The surface this minibinder covers on YusQ, a probable tautomerase from Bacillus subtilis, is mostly one face of a helix, where nonpolar side chains lie among long polar and charged ones. Beside it are an acidic loop and the end of another helix.

Target sequence: PFVQIHLRSGRSEVWLQKLSRTIHQSMIEEINVPEDDYFQVIRQYEKSEFFYDPFYLQVERTDELIYIHFTLKQSRTTEQKKALYRSIASRIHSELGVRKEDVFIMLAGNQDEDWSFGNGRAQMIE

Starting binder, 94 residues: GLERIEAQFEEVRSMMADPGVSFSDTSRSYRAFRTSALAGIRRYPGDPEAVALLRRLIAQANKLNFPYMDRLLAQEARDRASGRPPSSAAARSS

Modelled complex:
Amino acid sequence: PFVQIHLRSGRSEVWLQKLSRTIHQSMIEEINVPEDDYFQVIRQYEKSEFFYDPFYLQVERTDELIYIHFTLKQSRTTEQKKALYRSIASRIHSELGVRKEDVFIMLAGNQDEDWSFGNGRAQMIE
Amino acid sequence: GLERIEAQFEEVRSMMADPGVSFSDTSRSYRAFRTSALAGIRRYPGDPEAVALLRRLIAQANKLNFPYMDRLLAQEARDRASGRPPSSAAARSS
């Protein structure tokens, strides 16, 4: 999987590393991601670059909002995805003190042929 | 071989326990250990004891990393409350 994490600037390097490792732990436990299958980026934003609706779908959001965008092979069940969402929100809350309402997750599925891990090769279909 | 990777693990553990060692240095050693351990798993495919050891060391390092990060975050919070700059740029006793 590939994880893209977007949040407002102001967190320390240690805090961001803990966020990254916390998310990865949920992926290992809930969707059986291998330990070394760890590909993430974190992008931090100033106020003028970071937008959200504070109440859409009756969820109150604050500037502490974290957008987490997953790209992963479309082989997980709806139940695995729901368990992943619950685990991430719960762990981020318990480990980092972020309200569960501020954990925003989007998941996009793809196929084995949609990956090149380097060298211009499609390692998953070779 | 394996003795070198085990020594790298012990170094990371020692660095995490030492408040005088920076997060940057510890993180660099942590990544170096993980790289070595993962490469070792590929190097010893016919040795299940070696693979099991390396996987246990990786798991142990990950488990130690969370309390380590918690300690650093607590120190950062104390530094902010006192008005001191973050200690990430210099080694500190805490």
């Amino acid at each position: 999987p590939f994880v893209q994490i977007h949040l407002r600037s102001g967190r320390s390097e240690v805090w961001l590393q803990k966020l990254s490792r916390t998310i990865h732990q949920s992926m290992i436990e809930e969707i059986n991601v291998p330990e070394d299958d760890y590909f993430q980026v974190i992008r931090q934003y100033e106020k003028s670059e970071f937008f959200y609706d504070p109440f859409y779908l009756q969820v109150e959001r604050t500037d502490e909002l974290i957008y987490i965008h997953f790209t992963l092979k479309q082989s997980r069940t709806t139940e695995q995805k729901k368990a992943l969402y619950r685990s991430i929100a719960s762990r981020i809350h318990s480990e980092l003190g972020v309200r569960k309402e501020d954990v925003f997750i989007m998941l996009a599925g793809n196929q084995d042929e949609d990956w090149s891990f380097g060298n211009g090769r499609a390692q998953m279909i070779e | 071989g394996l003795e070198r990777i085990e020594a790298q693990f012990e170094e990371v553990r020692s660095m995490m326990a030492d408040p005088g060692v920076s997060f940057s240095d510890t993180s660099r050693s942590y990544r170096a250990f993980r790289t070595s351990a993962l490469a070792g798993i590929r190097r010893y495919p016919g040795d299940p004891e070696a693979v099991a050891l390396l996987r246990r060391l990786i798991a142990q390092a990950n488990k130690l990393n969370f309390p380590y990060m918690d300690r650093l975050l607590a120190q950062e919070a104390r530094d902010r409350a006192s008005g001191r700059p973050p200690s990430s740029a210099a080694a500190r006793s805490s």

The target's helical face runs from E13 to T22, with S12 just before it, E35 and D36 in the loop, and E95 on the neighboring helix. The binder meets this surface with its helices 2 and 3. Each round mutates the working design, the best binder so far, and is ranked against it for predicted binding. All structures and outcomes here come from computation, and none has been checked by measurement.

What happens when the starting binder takes R34H in helix 2, with N62R and M69Q in helix 3?

It ranks far lower, and the mutations are dropped. Originally, R34 forms a salt bridge and N62 a hydrogen bond with target E35, while M69 lies against target V14, Q17 and K18. The mutant cannot be placed reliably on the target, so there are no new contacts to explain the fall.

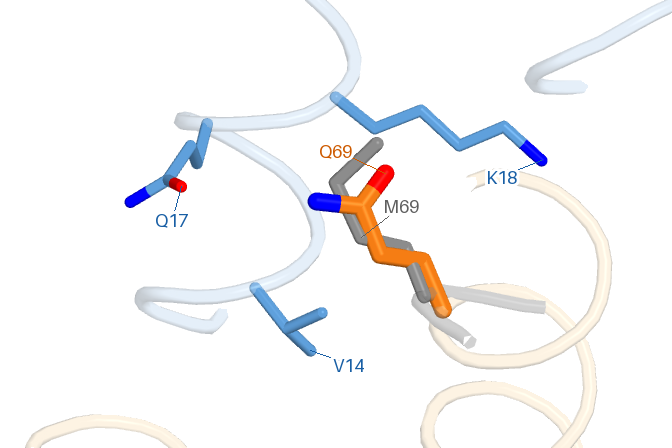
M69Q beside target V14, Q17 and K18, with the old side chain gray, the new one orange and target residues blue. Here and below, any dashes link polar atoms that lie close in one sampled model; some don't hold up in repeat predictions, and the text doesn't count them.

How does the binder fare with L38F in helix 2 and M69Y in helix 3?

The pair ranks slightly higher and becomes the working design. F38 touches target D36 as leucine did. Y69 keeps methionine's partners and adds target R21, while binder R34 gains a hydrogen bond to the backbone of target E35. The larger rings may cover more surface, but this round cannot separate their effects.

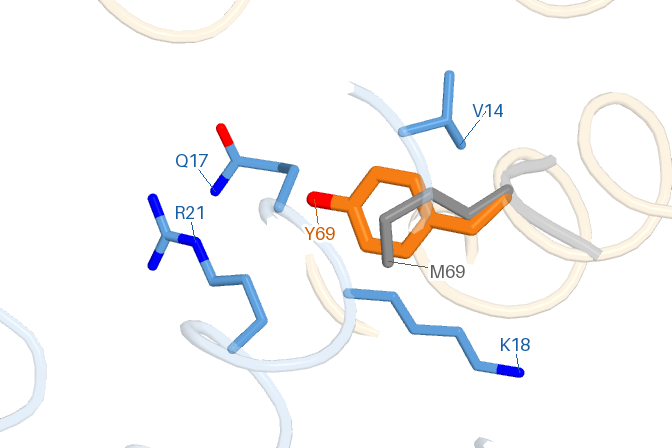
M69Y with target V14, Q17, K18 and R21.

What does the charge reversal R92E do in helix 4?

The rank stays about the same, and R92 is kept. Neither side chain has a lasting contact with the target, which probably explains why the charge matters little.

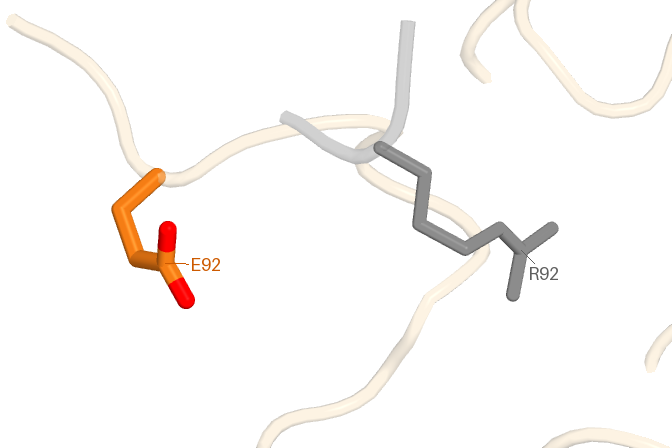
R92E, with the old binder laid onto the new pose and no target residue near enough to draw.

Where does L72Y, in helix 3, leave the design?

It ranks far lower, so leucine stays. Both side chains touch target V14, and the mutant even gains contacts elsewhere with target Q17 and E35, so the contacts do not explain the result. A rigid ring with a polar tip may fit poorly in a space suited to leucine.

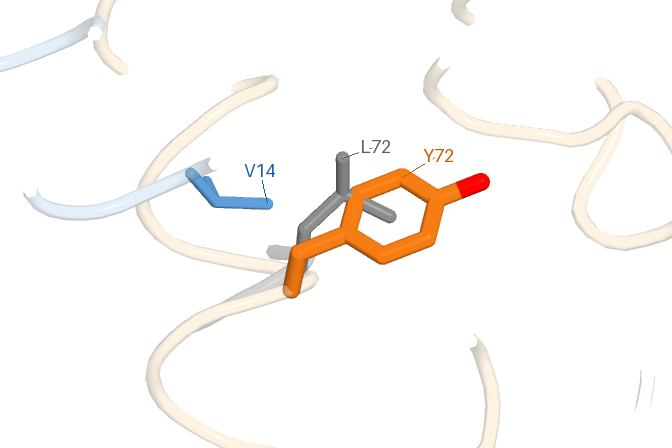
L72Y next to target V14.

What comes of combining F23L and F38Y in helix 2?

The combination ranks lower and is discarded. F23 spans target E13, V14 and Q17, whereas the smaller leucine misses V14. Y38 adds a hydrogen bond to target E35, but binder R42 loses its salt bridge to target D36. Either mutation could be responsible.

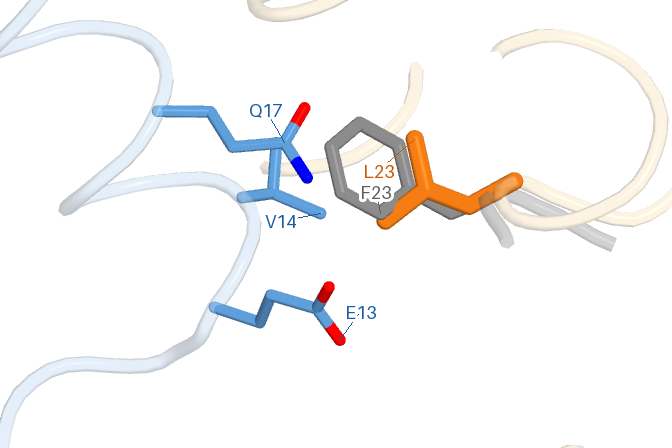
F23L with target E13, V14 and Q17.

What if Y69M restores the original residue in helix 3?

The rank is essentially unchanged, and the working design keeps Y69. Methionine now reaches the same target residues as tyrosine: V14, Q17, K18 and R21. Either seems able to fill this spot, which hints that L38F supplied the earlier slight gain.

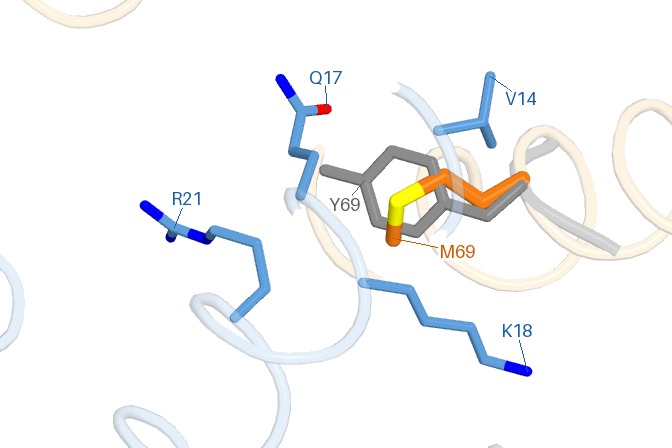
Y69M among target V14, Q17, K18 and R21.

How do R42H in helix 2 and I58R in helix 3 affect the rank?

They leave it about level and are not adopted. H42 gives up arginine's salt bridge to target D36. Meanwhile R58 pairs with both target E35 and D36, where isoleucine only grazed E35. One positive charge may simply be standing in for another beside the acidic loop.

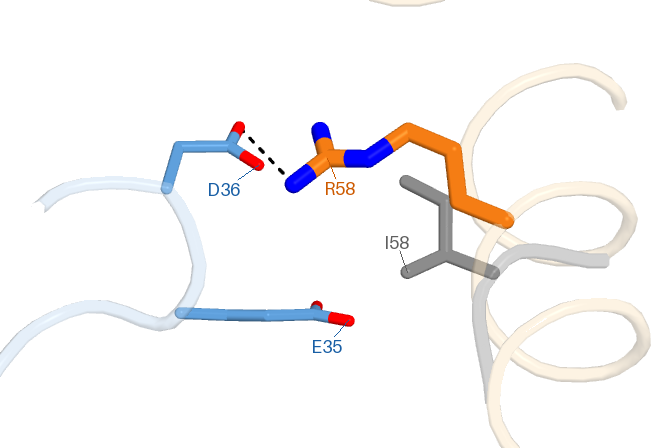
I58R beside target E35 and D36.

What does R34H do on its own?

It ranks about the same, so R34 remains. Arginine hydrogen-bonds to the backbone of target E35 but sits near the positive charge of target R21. Histidine has neither interaction and rests against target D36 instead. Losing an attraction and a repulsion together may balance out.

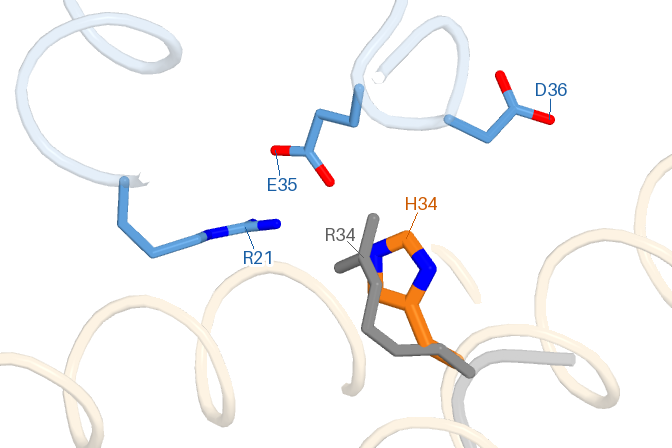
R34H with target R21, E35 and D36.

What follows from R34A in helix 2 with F66Y and Y69L in helix 3?

This variant ranks far lower and is set aside. A34 has no stable target contact. Y66 gains a hydrogen bond to the backbone of target R21 but loses phenylalanine's contacts with target T22 and E95. L69 keeps target Q17 and K18 while losing V14 and R21. Thinner coverage of the helix is a plausible cause, though no single mutation can be blamed.

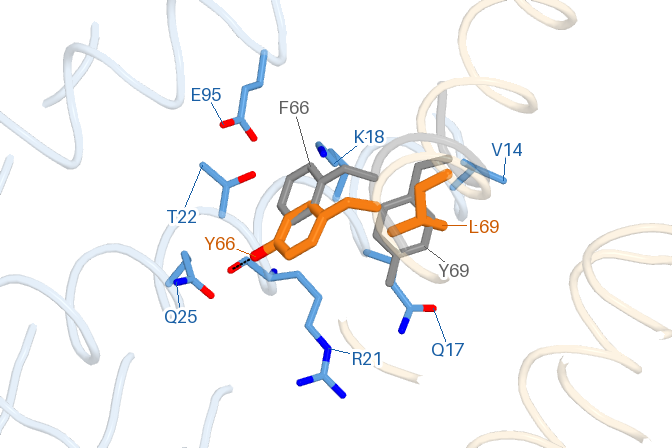
F66Y and Y69L with target V14, Q17, K18, R21, T22, Q25 and E95.

How does N62R, in helix 3, fare alone?

The rank hardly moves, and N62 stays. Arginine leans against target E35 in place of asparagine's hydrogen bond, without forming a salt bridge. Since R34H and N62R are each tolerated, suspicion for the first round falls on the polar M69Q, although the background differs and the mutations may interact.

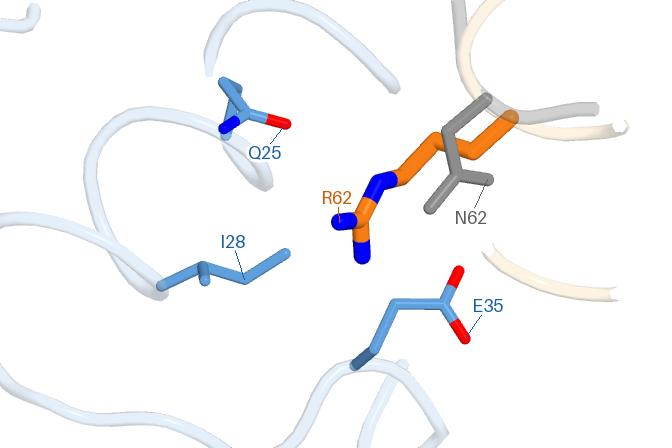
N62R near target Q25, I28 and E35.

What is the effect of P67E in helix 3?

It ranks higher and joins the working design. Neither residue makes steady contact with the target, and binder F66 loses touch with target E95, so contacts do not account for the gain. Proline lacks a backbone amide hydrogen and restricts backbone shape, so replacing it may help this helix settle.

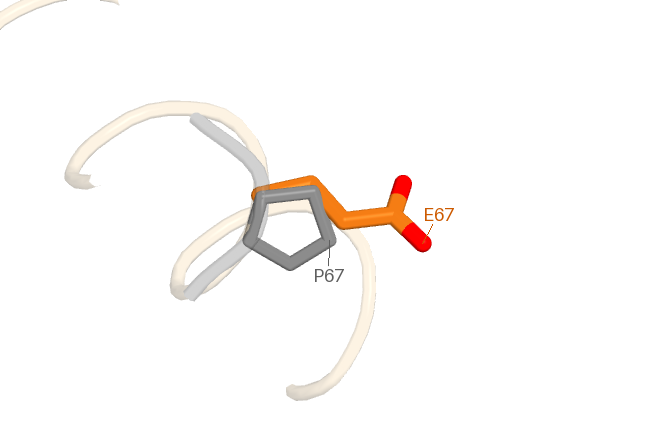
P67E, with no target residue close enough to draw.

Where does A90S, in helix 4, place the design?

It ranks about level, and alanine is retained. Neither residue engages the target consistently, so the added hydroxyl probably has little to offer the interface.

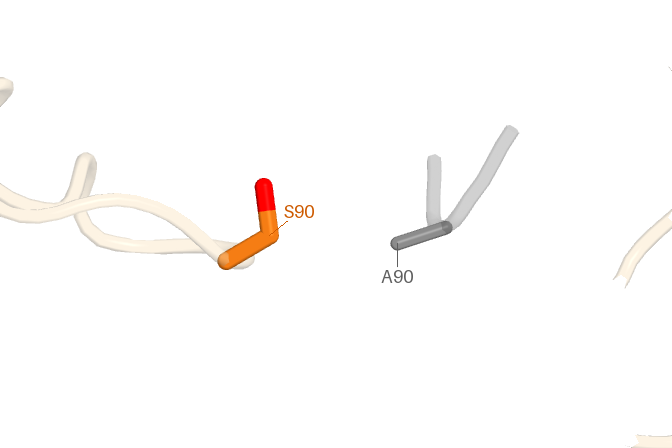
A90S, with the old binder overlaid on the new pose and no target residue within drawing range.

What happens with R34K in helix 2, plus F66W and Y69M in helix 3?

The set ranks higher, and all three are carried forward. K34 forms a salt bridge with target E35 in place of arginine's backbone hydrogen bond, though it is still near target R21. W66 covers target K18, R21 and T22 as phenylalanine did, M69 keeps tyrosine's partners, and binder L73 now reaches target K18. A broad ring may suit the nonpolar stems of lysine and arginine, but the credit belongs to the set.

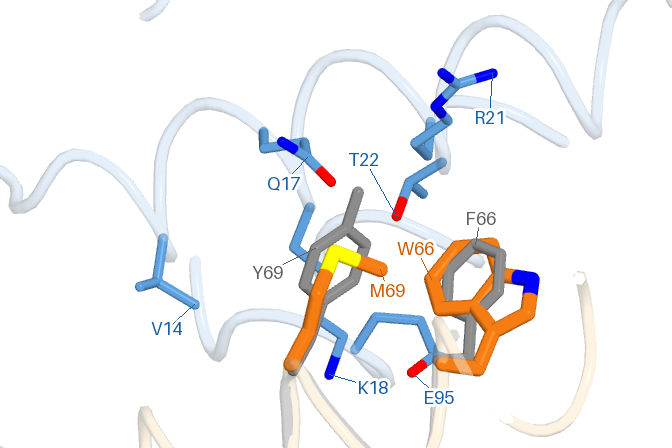
Y69M and F66W with target V14, Q17, K18, R21, T22 and E95.

How do W66T and M69Y in helix 3 fare alongside A90K in helix 4?

Together they rank lower and are dropped. The short T66 loses tryptophan's hold on target K18, R21 and T22. Y69 gains a hydrogen bond to target Q17 but no longer meets R21, and position 90 still has no steady partner. Since tyrosine served at 69 before, the missing ring at 66 is the likeliest cause.

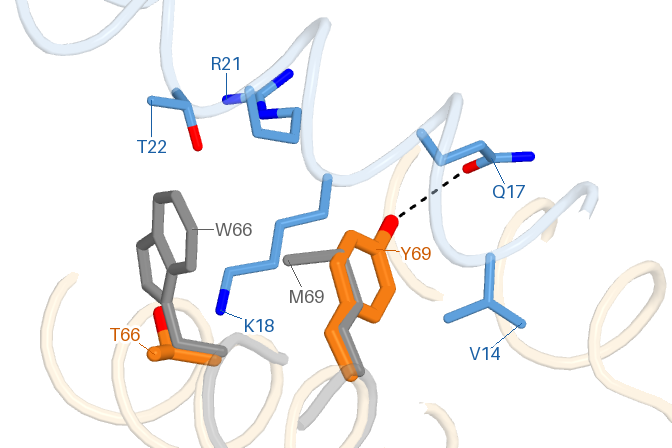
M69Y and W66T with target V14, Q17, K18, R21 and T22.

What about Y44R in a binder loop, paired with W66F?

The pair ranks about the same, leaving the working design as it is. Position 44 has no lasting target contact either way, and F66 covers target K18, R21 and T22 as tryptophan does. Either ring appears adequate, which cautions against crediting tryptophan alone for the earlier rise.

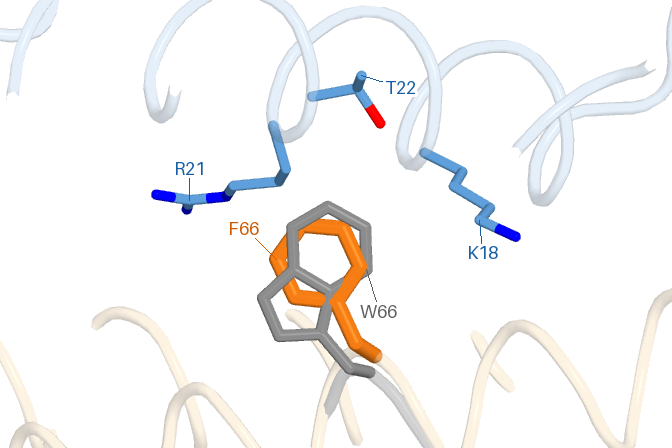
W66F against target K18, R21 and T22.

What results from F23T and R31N in helix 2?

The design ranks lower, and neither is kept. T23 retains target E13 but loses V14 and Q17, and binder S27 loses its hydrogen bond to target Q17. N31 hydrogen-bonds to target R21, which arginine only brushed. Both smaller residues tried at 23 lose target V14, suggesting that phenylalanine's reach matters, though neither is tested alone.

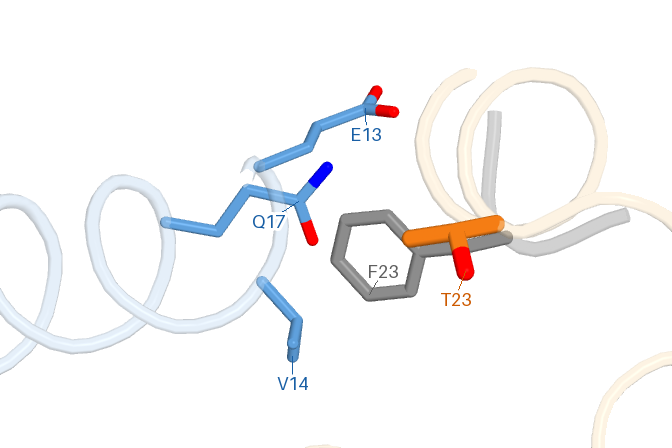
F23T beside target E13, V14 and Q17.

How does the design respond to E76H in helix 3?

It ranks lower, so glutamate stays. E76 hydrogen-bonds to target S12, whereas histidine finds no steady partner. A carboxylate is a good acceptor for a serine hydroxyl and suits the start of a helix, so losing it probably explains the drop.

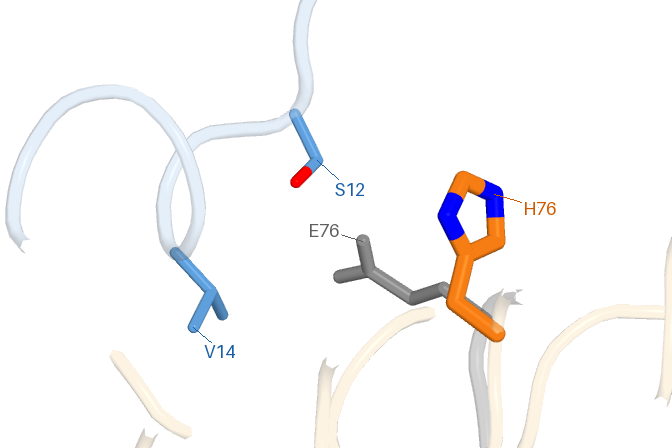
E76H near target S12 and V14.

What does L73V do in helix 3?

Valine ranks lower and is not adopted. It still touches target V14 and W15 but falls short of K18, which leucine reaches. Its shorter side chain and weaker preference for helices could both contribute.

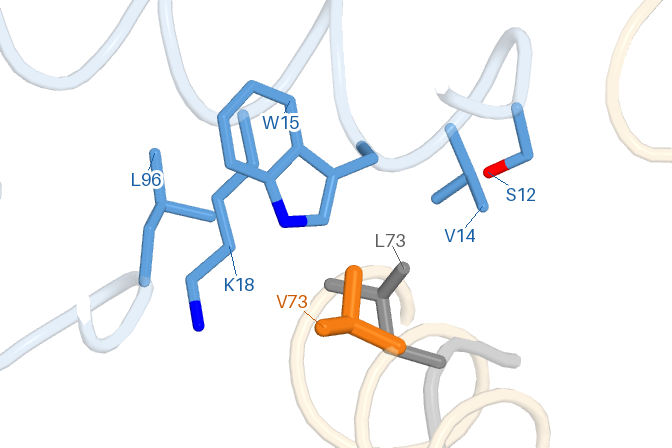
L73V with target S12, V14, W15, K18 and L96.

What comes of Y30F and K34R in helix 2, together with W66F?

They rank lower, and the working design stands. F30 settles against target R21, which tyrosine only skimmed, and R34 keeps the salt bridge to target E35 while adding a backbone hydrogen bond. However, F66 misses target T22, and binder L73 loses target K18. Looser contact along the helix may outweigh the gains, but the mutations' effects cannot be separated.

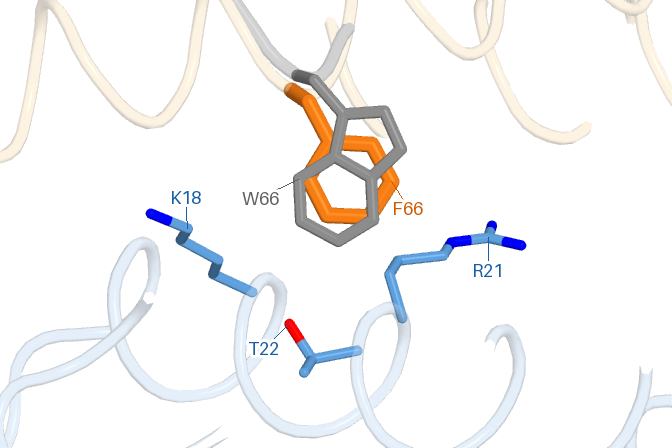
W66F beside target K18, R21 and T22.

The best design overall carries R34K, L38F, F66W and P67E, with position 69 back at its original methionine. It ranks far higher than the start, and its interface is predicted with confidence.

Final sequence: GLERIEAQFEEVRSMMADPGVSFSDTSRSYRAFKTSAFAGIRRYPGDPEAVALLRRLIAQANKLNWEYMDRLLAQEARDRASGRPPSSAAARSS

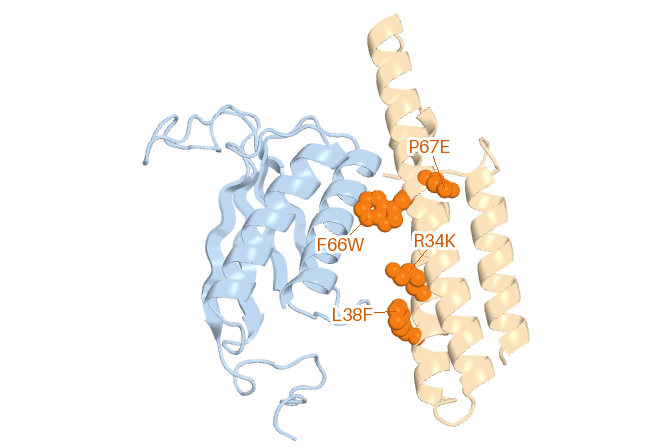
The final complex, with the target pale blue, the binder pale orange and side chains that differ from the start as orange spheres.

Against this target, the predictions favor well-fitted nonpolar cover along the helix. Binder F23, L72 and L73 gather around target V14. Methionine or tyrosine at binder position 69 stretches from target V14 toward R21, and tryptophan or phenylalanine at 66 lies across target K18, R21 and T22. Next to that ring, glutamate is preferred to proline at 67, even without a steady target contact.

At the edges, the favored design uses polar partners. Binder E76 bonds to target S12, and binder S27 to target Q17. At the target's acidic loop, binder K34, R42 and N62 supply salt bridges and a hydrogen bond, with F38 alongside, and this region tolerates several arrangements.

The predictions argue against tyrosine at binder position 72, valine at 73 and histidine at 76, each tested alone. With less certainty, because other mutations accompany them, they also disfavor smaller residues at 23, threonine or tyrosine at 66, and glutamine or leucine at 69.